Interviewer: How does an antibody grip a patch where acidic and basic side chains crowd together, with only scattered hydrophobic ones between them? The target is a helix-turn-helix protein from Saccharopolyspora spinosa: MPSDAQPTKMAGMEILGVKPRDVVEFVTLMRRLKQESQLTYRQLEERAAARGEILARSTLADVLGGKRLPRPELLTAFVHACGRGSEATAWLDALDVIARREALEHGLGKADSTG

The starting antibody Fv, numbered sequentially along each chain, is: VH: EVQLQQSGAELVKPGASVKLSCTASGFTFSDSYMHWVKQRPEQGLEWIGRILVFDGNIKYDPKFQGKATITADTSSNTAYLQLSSLTSEDTAVYYCARDFSFDYWGQGTTLTVSS VL: DIVLTQSQKFMSTSVGDRVSVTCKASQNVQDFLAWYQQKPGQSPKALIYSARFRFSGVPDRFTGSGSGTDFTLTISNVQSEDLAEYFCQQENKLPYTFGGGTKLEIK

In silico complex, binder last:
Amino acid sequence: MPSDAQPTKMAGMEILGVKPRDVVEFVTLMRRLKQESQLTYRQLEERAAARGEILARSTLADVLGGKRLPRPELLTAFVHACGRGSEATAWLDALDVIARREALEHGLGKADSTG
Amino acid sequence: EVQLQQSGAELVKPGASVKLSCTASGFTFSDSYMHWVKQRPEQGLEWIGRILVFDGNIKYDPKFQGKATITADTSSNTAYLQLSSLTSEDTAVYYCARDFSFDYWGQGTTLTVSS
Amino acid sequence: DIVLTQSQKFMSTSVGDRVSVTCKASQNVQDFLAWYQQKPGQSPKALIYSARFRFSGVPDRFTGSGSGTDFTLTISNVQSEDLAEYFCQQENKLPYTFGGGTKLEIK
């Protein structure tokens, strides 16, 4: 029933003051985070590497340039590199909700194959 | 709920300094970007600068370099704006705002610089 | 600095109407453009981010559009509580800058 009508987790999972509803909005929030950080793709990759994480510049550019969801590992590395590590769980929860909705809407598990 | 509570109105003499405060609640302050904005009726809104609280990285509008000093204290969840060598041009309402696209704003602090 | 021009300083409308507030940037700001509402005696309140997306709690009657240099905030079915000043703001390049504002009056 009914509790599926309340993605309360999504409603309570505001990231940067918003609750993203679809892939385009989610990727837009990632672009906003990168823009506000004022870090280049190279700087982000270097910061990730300093933490032992992989954030390949070309992969990140593809995600931010396209209207598709990142893989969880890429998202985590990105959020950390932007200095928002304590929010990583909220970003991942939002990603999961949107990925599930996209899979239901299109009948595909696309989110895990892109990145 | 997100709140940004600003310090009370200030009446100061030219040449003095003042330190305005903005205390945050309802979100993880250490992961936020805190901005300061000046508003005057005829000059509109002017971005002063921002601090990335997690690492203390600060950017200023060049027009406010030397005039404004932005700091943050994570133990008290408070951002500060210090204005030095005050003149009548510093008379304004000063707002703090959270993150990019300024999703939440404080109530404003009126600063009056008068002989 | 990127200059944002809101050519309409004042606009007058009636409850139920549709009104459009424009903002023109001196340089390409991509979609890094936000809209704010400031009611008399209050601080600004965020409405739109990235040119077209609403912040949580913002009514559907507020819609944003445009990219690059030409942007529009449209208020459909205007309500009496929409009496306010509306500002655009760009986040494409430091320093961040604001439009001069458009005051909306309800007749």
């Amino acid at each position: 029933m009914p509790s599926d009508a309340q993605p309360t987790k999504m409603a309570g999972m505001e990231i940067l003051g918003v609750k993203p509803r679809d892939v385009v909005e989610f990727v837009t929030l990632m672009r906003r985070l990168k823009q506000e950080s004022q870090l280049t793709y190279r700087q982000l990759e270097e910061r990730a590497a300093a933490r032992g994480e992989i954030l390949a510049r070309s992969t990140l550019a593809d995600v931010l340039g396209g209207k598709r969801l990142p893989r969880p590992e890429l998202l985590t590395a990105f959020v950390h590199a932007c200095g928002r590590g304590s929010e990583a769980t909220a970003w991942l929860d939002a990603l999961d909700v949107i990925a599930r909705r996209e899979a239901l809407e299109h009948g595909l598990g696309k989110a895990d194959s892109t990145g | 709920e997100v709140q940004l509570q600003q310090s009370g109105a200030e009446l100061v003499k030219p040449g003095a300094s003042v330190k305005l405060s903005c205390t945050a609640s309802g979100f993880t302050f250490s992961d936020s970007y805190m901005h300061w904005v000046k508003q005057r009726p005829e000059q509109g809104l002017e971005w002063i600068g921002r601090i990335l609280v997690f690492d203390g990285n600060i950017k200023y509008d060049p027009k406010f370099q030397g005039k404004a000093t932005i700091t943050a204290d994570t133990s008290s969840n408070t951002a500060y704006l210090q204005l030095s060598s005050l003149t009548s041009e510093d008379t304004a309402v000063y707002y703090c705002a959270r993150d990019f696209s300024f999703d939440y704003w404080g109530q404003g602090t009126t600063l009056t610089v008068s002989s | 600095d990127i200059v944002l021009t809101q050519s309409q300083k004042f606009m007058s409308t009636s409850v139920g109407d549709r009104v459009s507030v424009t903002c023109k940037a001196s340089q390409n700001v991509q979609d890094f453009l936000a809209w704010y509402q400031q009611k008399p005696g209050q601080s600004p309140k965020a409405l739109i981010y990235s040119a077209r997306f609403r912040f949580s709690g913002v009514p559907d009657r507020f819609t944003g559009s445009g990219s690059g240099t030409d942007f529009t905030l449209t208020i459909s079915n205007v309500q009496s509580e929409d009496l306010a000043e509306y500002f655009c703001q760009q986040e494409n390049k430091l320093p961040y800058t604001f439009g001069g504002g458009t005051k909306l009056e309800i007749k």

Designer: A charge that suits one target residue here may repel its neighbor. The target presents a helix carrying R32, Q35 and E36, a loop around L16 and V18, and a stretch from G83 to E87. Every structure and outcome here is computed, not measured, and reflects how a structure prediction model rates each variant's interface.

Interviewer: The first variant has heavy-chain changes of Y to S at position 33, L to H at position 52 and F to L at position 100. What happens?

Designer: The modelled interface improves greatly. In CDR-H1, Y33 lies against target E36, S37 and R84, whereas the small S33 hydrogen-bonds to E36. In CDR-H2, L52 has no lasting contact, but H52 bonds to the E36 backbone and rests against S37. In CDR-H3, L100 gives up the phenylalanine's contacts with target L16 and L33 and sits against Q35 and E36. Better polar pairing around E36 may explain the gain, though no single change can be credited. All three carry forward in the best design so far.

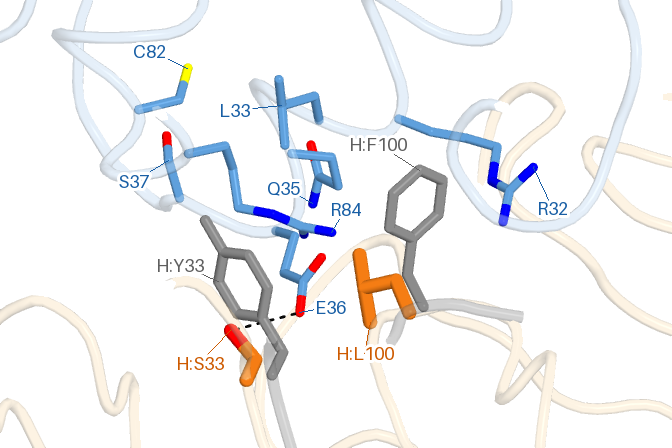
Heavy-chain F to L at position 100 and Y to S at position 33 near target Q35, E36 and R84, with old side chains gray, new ones orange and target residues blue. Only one of the repeated predictions is pictured each time, with dashes for its possible hydrogen bonds; some don't hold up in repeat predictions, and the text doesn't count them.

Interviewer: What about heavy-chain G to M at position 26, with light-chain F to I at position 32 and L to P at position 94?

Designer: That is strongly disfavored by the calculation, and no reliable complex emerges. Heavy-chain G26 has no regular partner, but light-chain F32 and L94 lie against target Q35 and Q38. Losing the flat ring or constraining CDR-L3 with proline could disturb that fit, but the effects can't be separated.

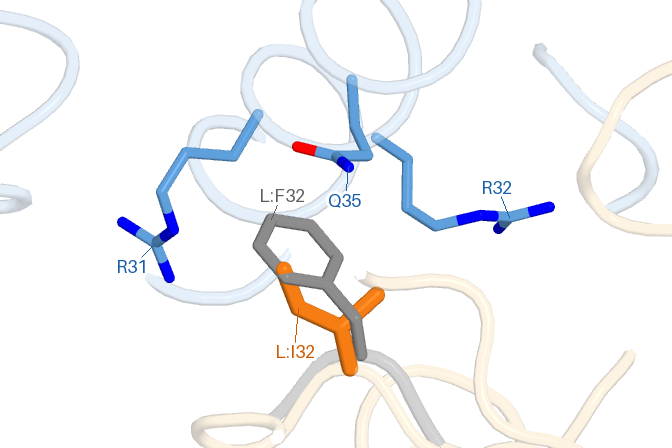
Light-chain F to I at position 32, overlaid on the earlier pose beside target R31, R32 and Q35.

Interviewer: And heavy-chain H to Y at position 52 alone?

Designer: It is predicted to weaken binding sharply, leaving the pose uncertain. Histidine bonds to the target's E36 backbone while touching S37. Tyrosine carries its polar group farther out, so I infer that it can't make the same bond in that space.

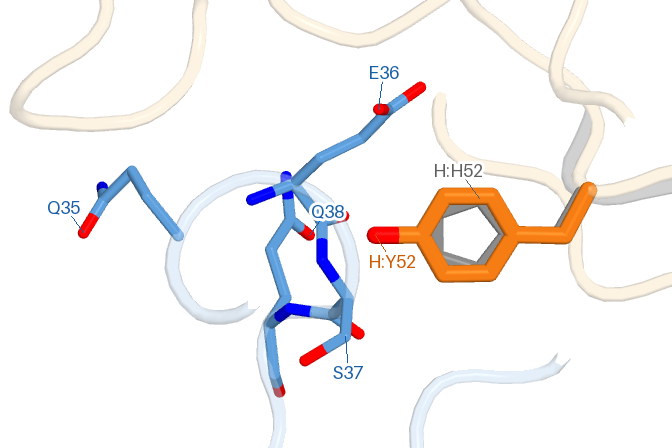
Heavy-chain H to Y at position 52, overlaid on the earlier pose near target E36 and S37.

Interviewer: How does heavy-chain F to R at position 54 fare?

Designer: It is computed to be very unfavorable, with no dependable placement of the antibody. This CDR-H2 ring rests on target G83, where the absence of a side chain exposes the backbone. Arginine probably covers that surface poorly, and it would bring positive charge toward target R47.

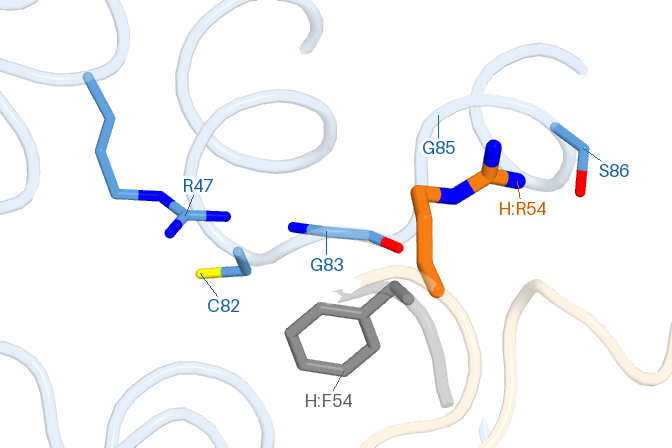
Heavy-chain F to R at position 54, overlaid on the earlier pose near target G83 and R47.

Interviewer: Suppose we combine heavy-chain G to S at position 26 with light-chain Y to H at position 49 and S to G at position 56.

Designer: The modelled interface is about as good as before. Heavy-chain position 26 still has no partner. The light-chain framework residue Y49 spans target V18, E25, T28, L29 and R32, hydrogen-bonding to E25, while histidine keeps only L29 and R32. Light-chain position 56 just grazes the target loop either way. The tyrosine's full reach seems dispensable in this combination, but the best design so far stays.

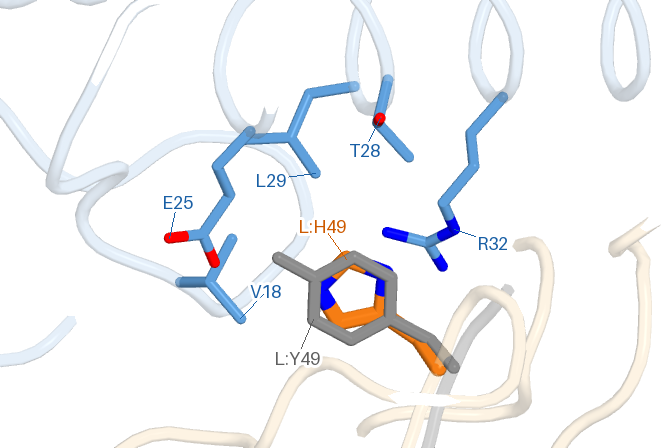
Light-chain Y to H at position 49 among target V18, E25, T28, L29 and R32.

Interviewer: What does heavy-chain S to R at position 33 do?

Designer: Predicted binding is essentially unchanged, so serine stays. Its hydrogen bond to target E36 becomes a salt bridge, and arginine also reaches the C82 backbone. But the new charge sits near target R84, and heavy-chain D31 loses its backbone bond to that residue. The gains and costs plausibly cancel.

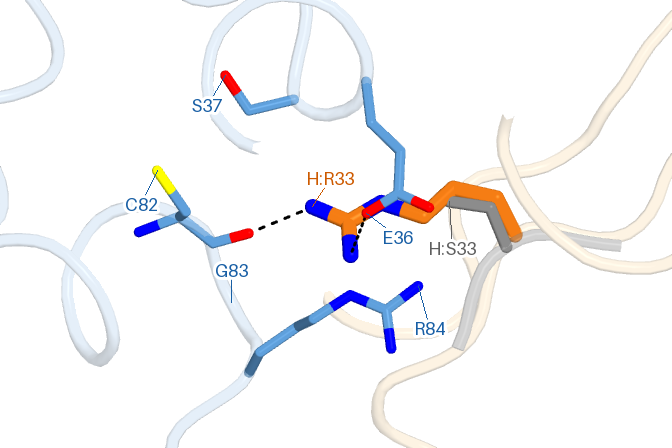
Heavy-chain S to R at position 33 beside target E36, C82 and R84.

Interviewer: And light-chain S to D at position 50?

Designer: The modelled interaction gets much weaker, and the antibody finds no convincing position. This CDR-L2 serine only brushes target T28 and R32. An acid near arginine sounds attractive, but a carboxylate enclosed without good pairing geometry is costly to strip of water. That is a guess, since such light contacts don't explain the result.

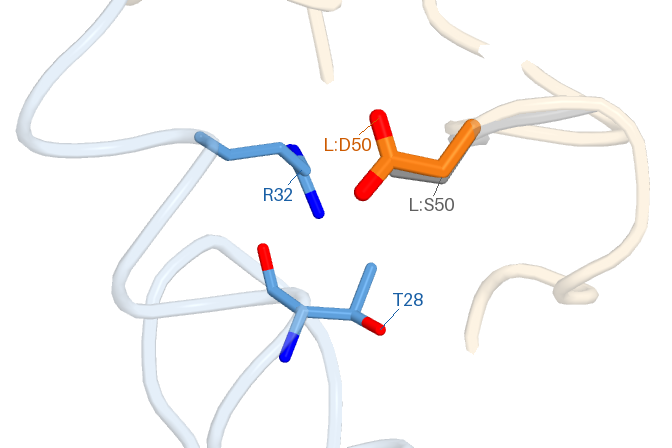
Light-chain S to D at position 50, overlaid on the earlier pose beside target T28 and R32.

Interviewer: Take heavy-chain G to R at position 26, with light-chain R to G at position 54 and L to R at position 94.

Designer: The calculation is roughly neutral. Heavy-chain position 26 again has no steady partner. Light-chain G54 removes a positive charge near target R21, and light-chain R94 hydrogen-bonds to target Q38 where leucine simply leans on it. Both look sensible, but the set brings no clear gain and isn't kept.

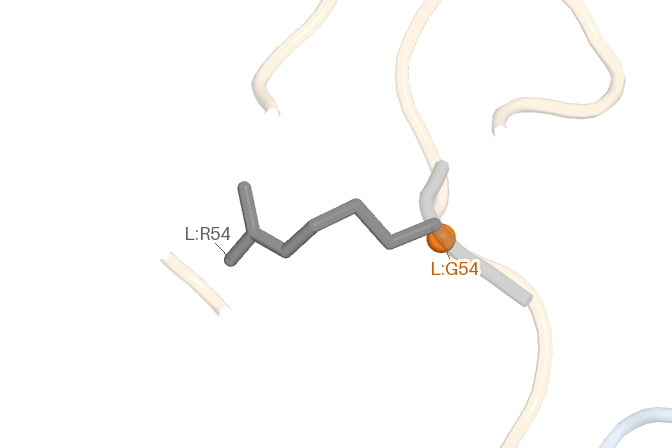
Light-chain R to G at position 54, with no target residue near enough to be drawn.

Interviewer: What follows from heavy-chain D to Y at position 31?

Designer: The modelled interface deteriorates. This CDR-H1 aspartate hydrogen-bonds to the target's G85 and S86 backbone and the S86 side chain, an arrangement that suits a carboxylate at the start of a helix. With tyrosine the antibody adopts a different pose, and the ring meets target L92 and D96. Those contacts apparently don't replace the original network.

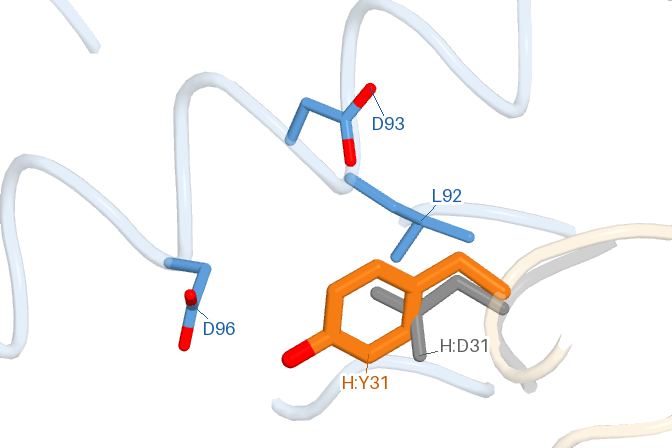
Heavy-chain D to Y at position 31, with the old binder overlaid on the new pose near target L92, D93 and D96.

Interviewer: How about heavy-chain K to F at position 59 and S to E at position 101, with light-chain N to S at position 92?

Designer: Together they are computed to be highly unfavorable. Heavy-chain position 59 loses a faint contact with target Q38, while light-chain position 92 keeps its backbone bond to Q35. In CDR-H3, S101 hydrogen-bonds to target R32, but glutamate instead lies against L16, near the like charge of E87. Heavy-chain D31 and S33 also lose contacts. I suspect the glutamate, though it isn't isolated.

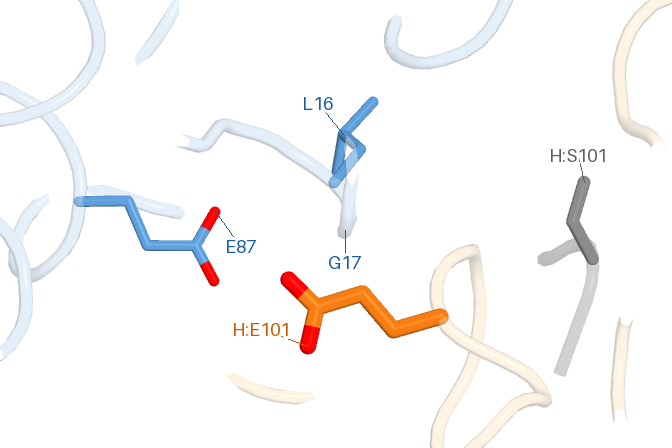
Heavy-chain S to E at position 101, with the old binder overlaid on the new pose near target L16, G17 and E87.

Interviewer: And heavy-chain D to N at position 55?

Designer: It is predicted to weaken binding severely, and no trustworthy pose remains. This CDR-H2 aspartate forms a salt bridge with target R47. Asparagine has nearly the same shape without the charge, which suggests that the charge itself matters.

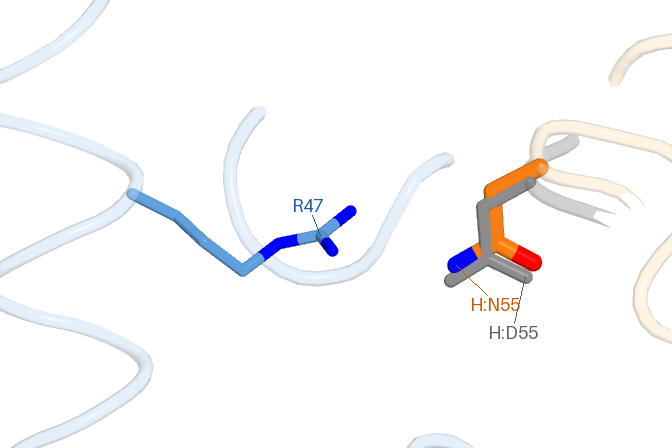
Heavy-chain D to N at position 55, overlaid on the earlier pose beside target R47.

Interviewer: What of heavy-chain D to L at position 31, with light-chain F to V at position 55 and S to N at position 56?

Designer: The modelled interface deteriorates badly, and the docking is uncertain. Leucine can't accept the aspartate's hydrogen bonds from target G85 and S86. Valine shrinks the light-chain side chain covering target V18, while S56 has only glancing contacts to lose. The result fits a need for heavy-chain D31, but the other changes may contribute.

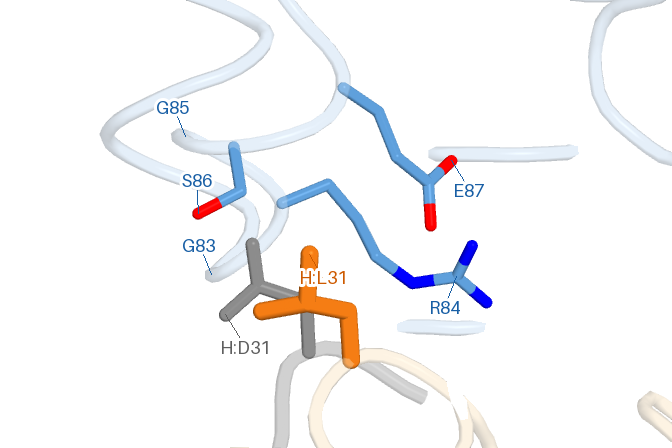
Heavy-chain D to L at position 31 beside target R84, G85 and S86.

Interviewer: What happens with light-chain F to W at position 32 by itself?

Designer: It is heavily disfavored by the calculation, which can't place the antibody with confidence. The CDR-L1 phenylalanine lies against target Q35. Tryptophan is aromatic too, so its greater bulk or different shape is the likely trouble. The earlier variant with isoleucine here also suggests a particular fit, though it carries other changes.

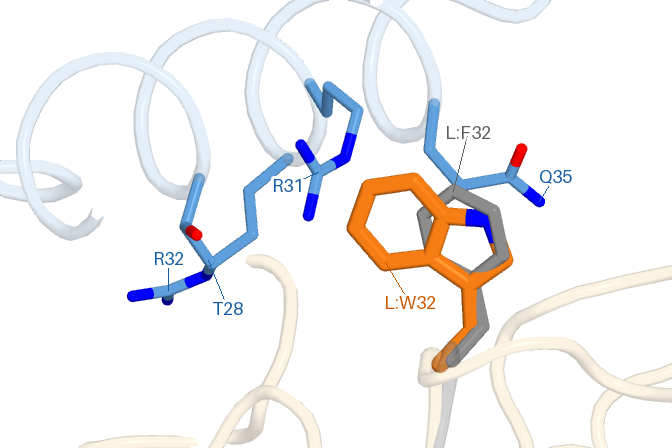
Light-chain F to W at position 32 near target R31, R32 and Q35.

Interviewer: Consider heavy-chain G to A at position 26 and S to G at position 101, with light-chain S to E at position 50.

Designer: The modelled interaction becomes far weaker, without a credible pose. Heavy-chain position 26 has no contact to lose, but glycine at 101 removes the hydroxyl that bonds to target R32. Light-chain position 50 again takes an acid beside target T28 and R32. Either could be responsible, or both.

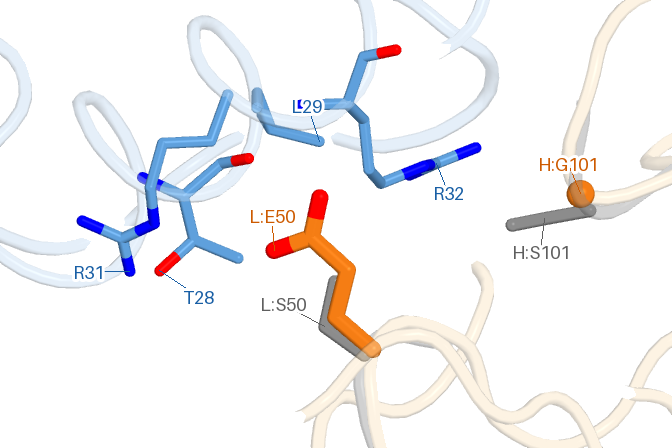
Light-chain S to E at position 50 and heavy-chain S to G at position 101, overlaid on the earlier pose near target T28 and R32.

Interviewer: And heavy-chain D to P at position 103?

Designer: That is predicted to strengthen binding. The CDR-H3 aspartate hydrogen-bonds to the target's G17 backbone, whereas proline nestles against L16 and G17. Heavy-chain R98 gains a salt bridge with target E87, despite nearing R84, and light-chain F53 picks up target V24. A nonpolar ring probably suits this patch, and it may also steady the antibody's loop. Proline joins the best design so far.

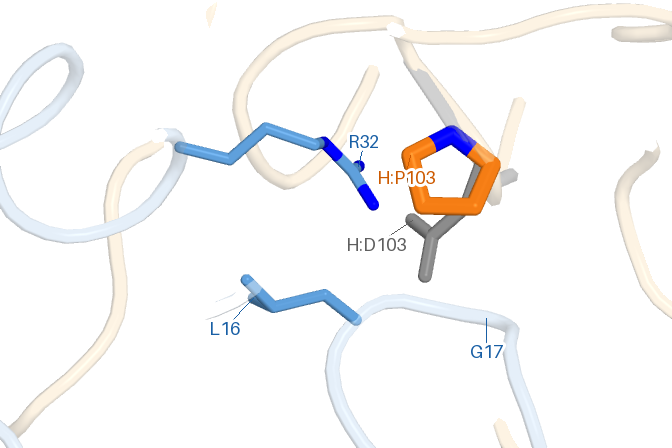
Heavy-chain D to P at position 103 near target L16, G17 and R32.

Interviewer: What about heavy-chain L to R at position 100?

Designer: It is computed to be unfavorable. Leucine touches target Q35 and E36, with backbone bonds to R32 and E36. Arginine forms a salt bridge with E36, but loses the Q35 contact and the backbone bond to E36, and sits close to target R32 and R84. Heavy-chain Y104 gains contacts around target L16, while light-chain Y49 and F55 lose some. Repulsion plausibly outweighs the gains, so leucine stays.

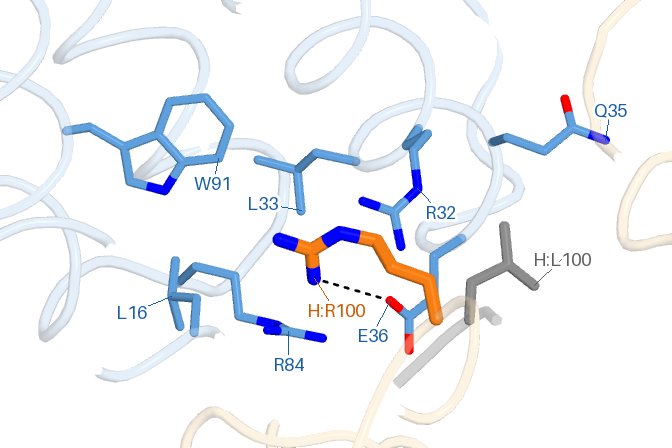
Heavy-chain L to R at position 100 among target R32, E36 and R84.

Interviewer: Which design comes out best overall?

Designer: The one with heavy-chain S33, H52, L100 and P103 and the original light chain. Its modelled interface is confident and far better than the starting one: VH: EVQLQQSGAELVKPGASVKLSCTASGFTFSDSSMHWVKQRPEQGLEWIGRIHVFDGNIKYDPKFQGKATITADTSSNTAYLQLSSLTSEDTAVYYCARDLSFPYWGQGTTLTVSS VL: DIVLTQSQKFMSTSVGDRVSVTCKASQNVQDFLAWYQQKPGQSPKALIYSARFRFSGVPDRFTGSGSGTDFTLTISNVQSEDLAEYFCQQENKLPYTFGGGTKLEIK

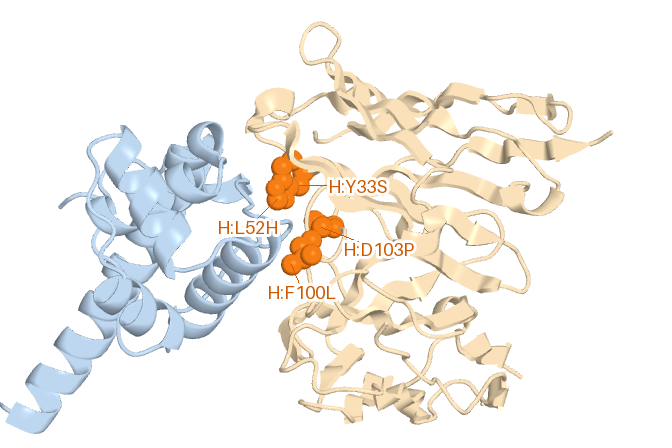
The whole final complex, with the target pale blue, the binder pale orange and side chains that differ from the start shown as orange spheres.

Interviewer: So what does this target want from a binder?

Designer: The predictions favor hydrogen-bonding partners around target E36, supplied by heavy-chain S33, H35 and H52, with uncharged L100 alongside. They favor acids at heavy-chain positions 31 and 55, facing target G85 and S86 and target R47 respectively. They prefer phenylalanine at heavy-chain 54 over target G83 and at light-chain 32 against Q35, and proline at heavy-chain 103 against L16. Less directly, they support a small hydroxyl at heavy-chain 101 for target R32.

They argue against bulkier rings at heavy-chain 52 and light-chain 32, acids at light-chain 50, and arginine at heavy-chain 54 or 100. A new salt bridge to target E36 brings no predicted gain when it also puts positive charge beside the target's own arginines.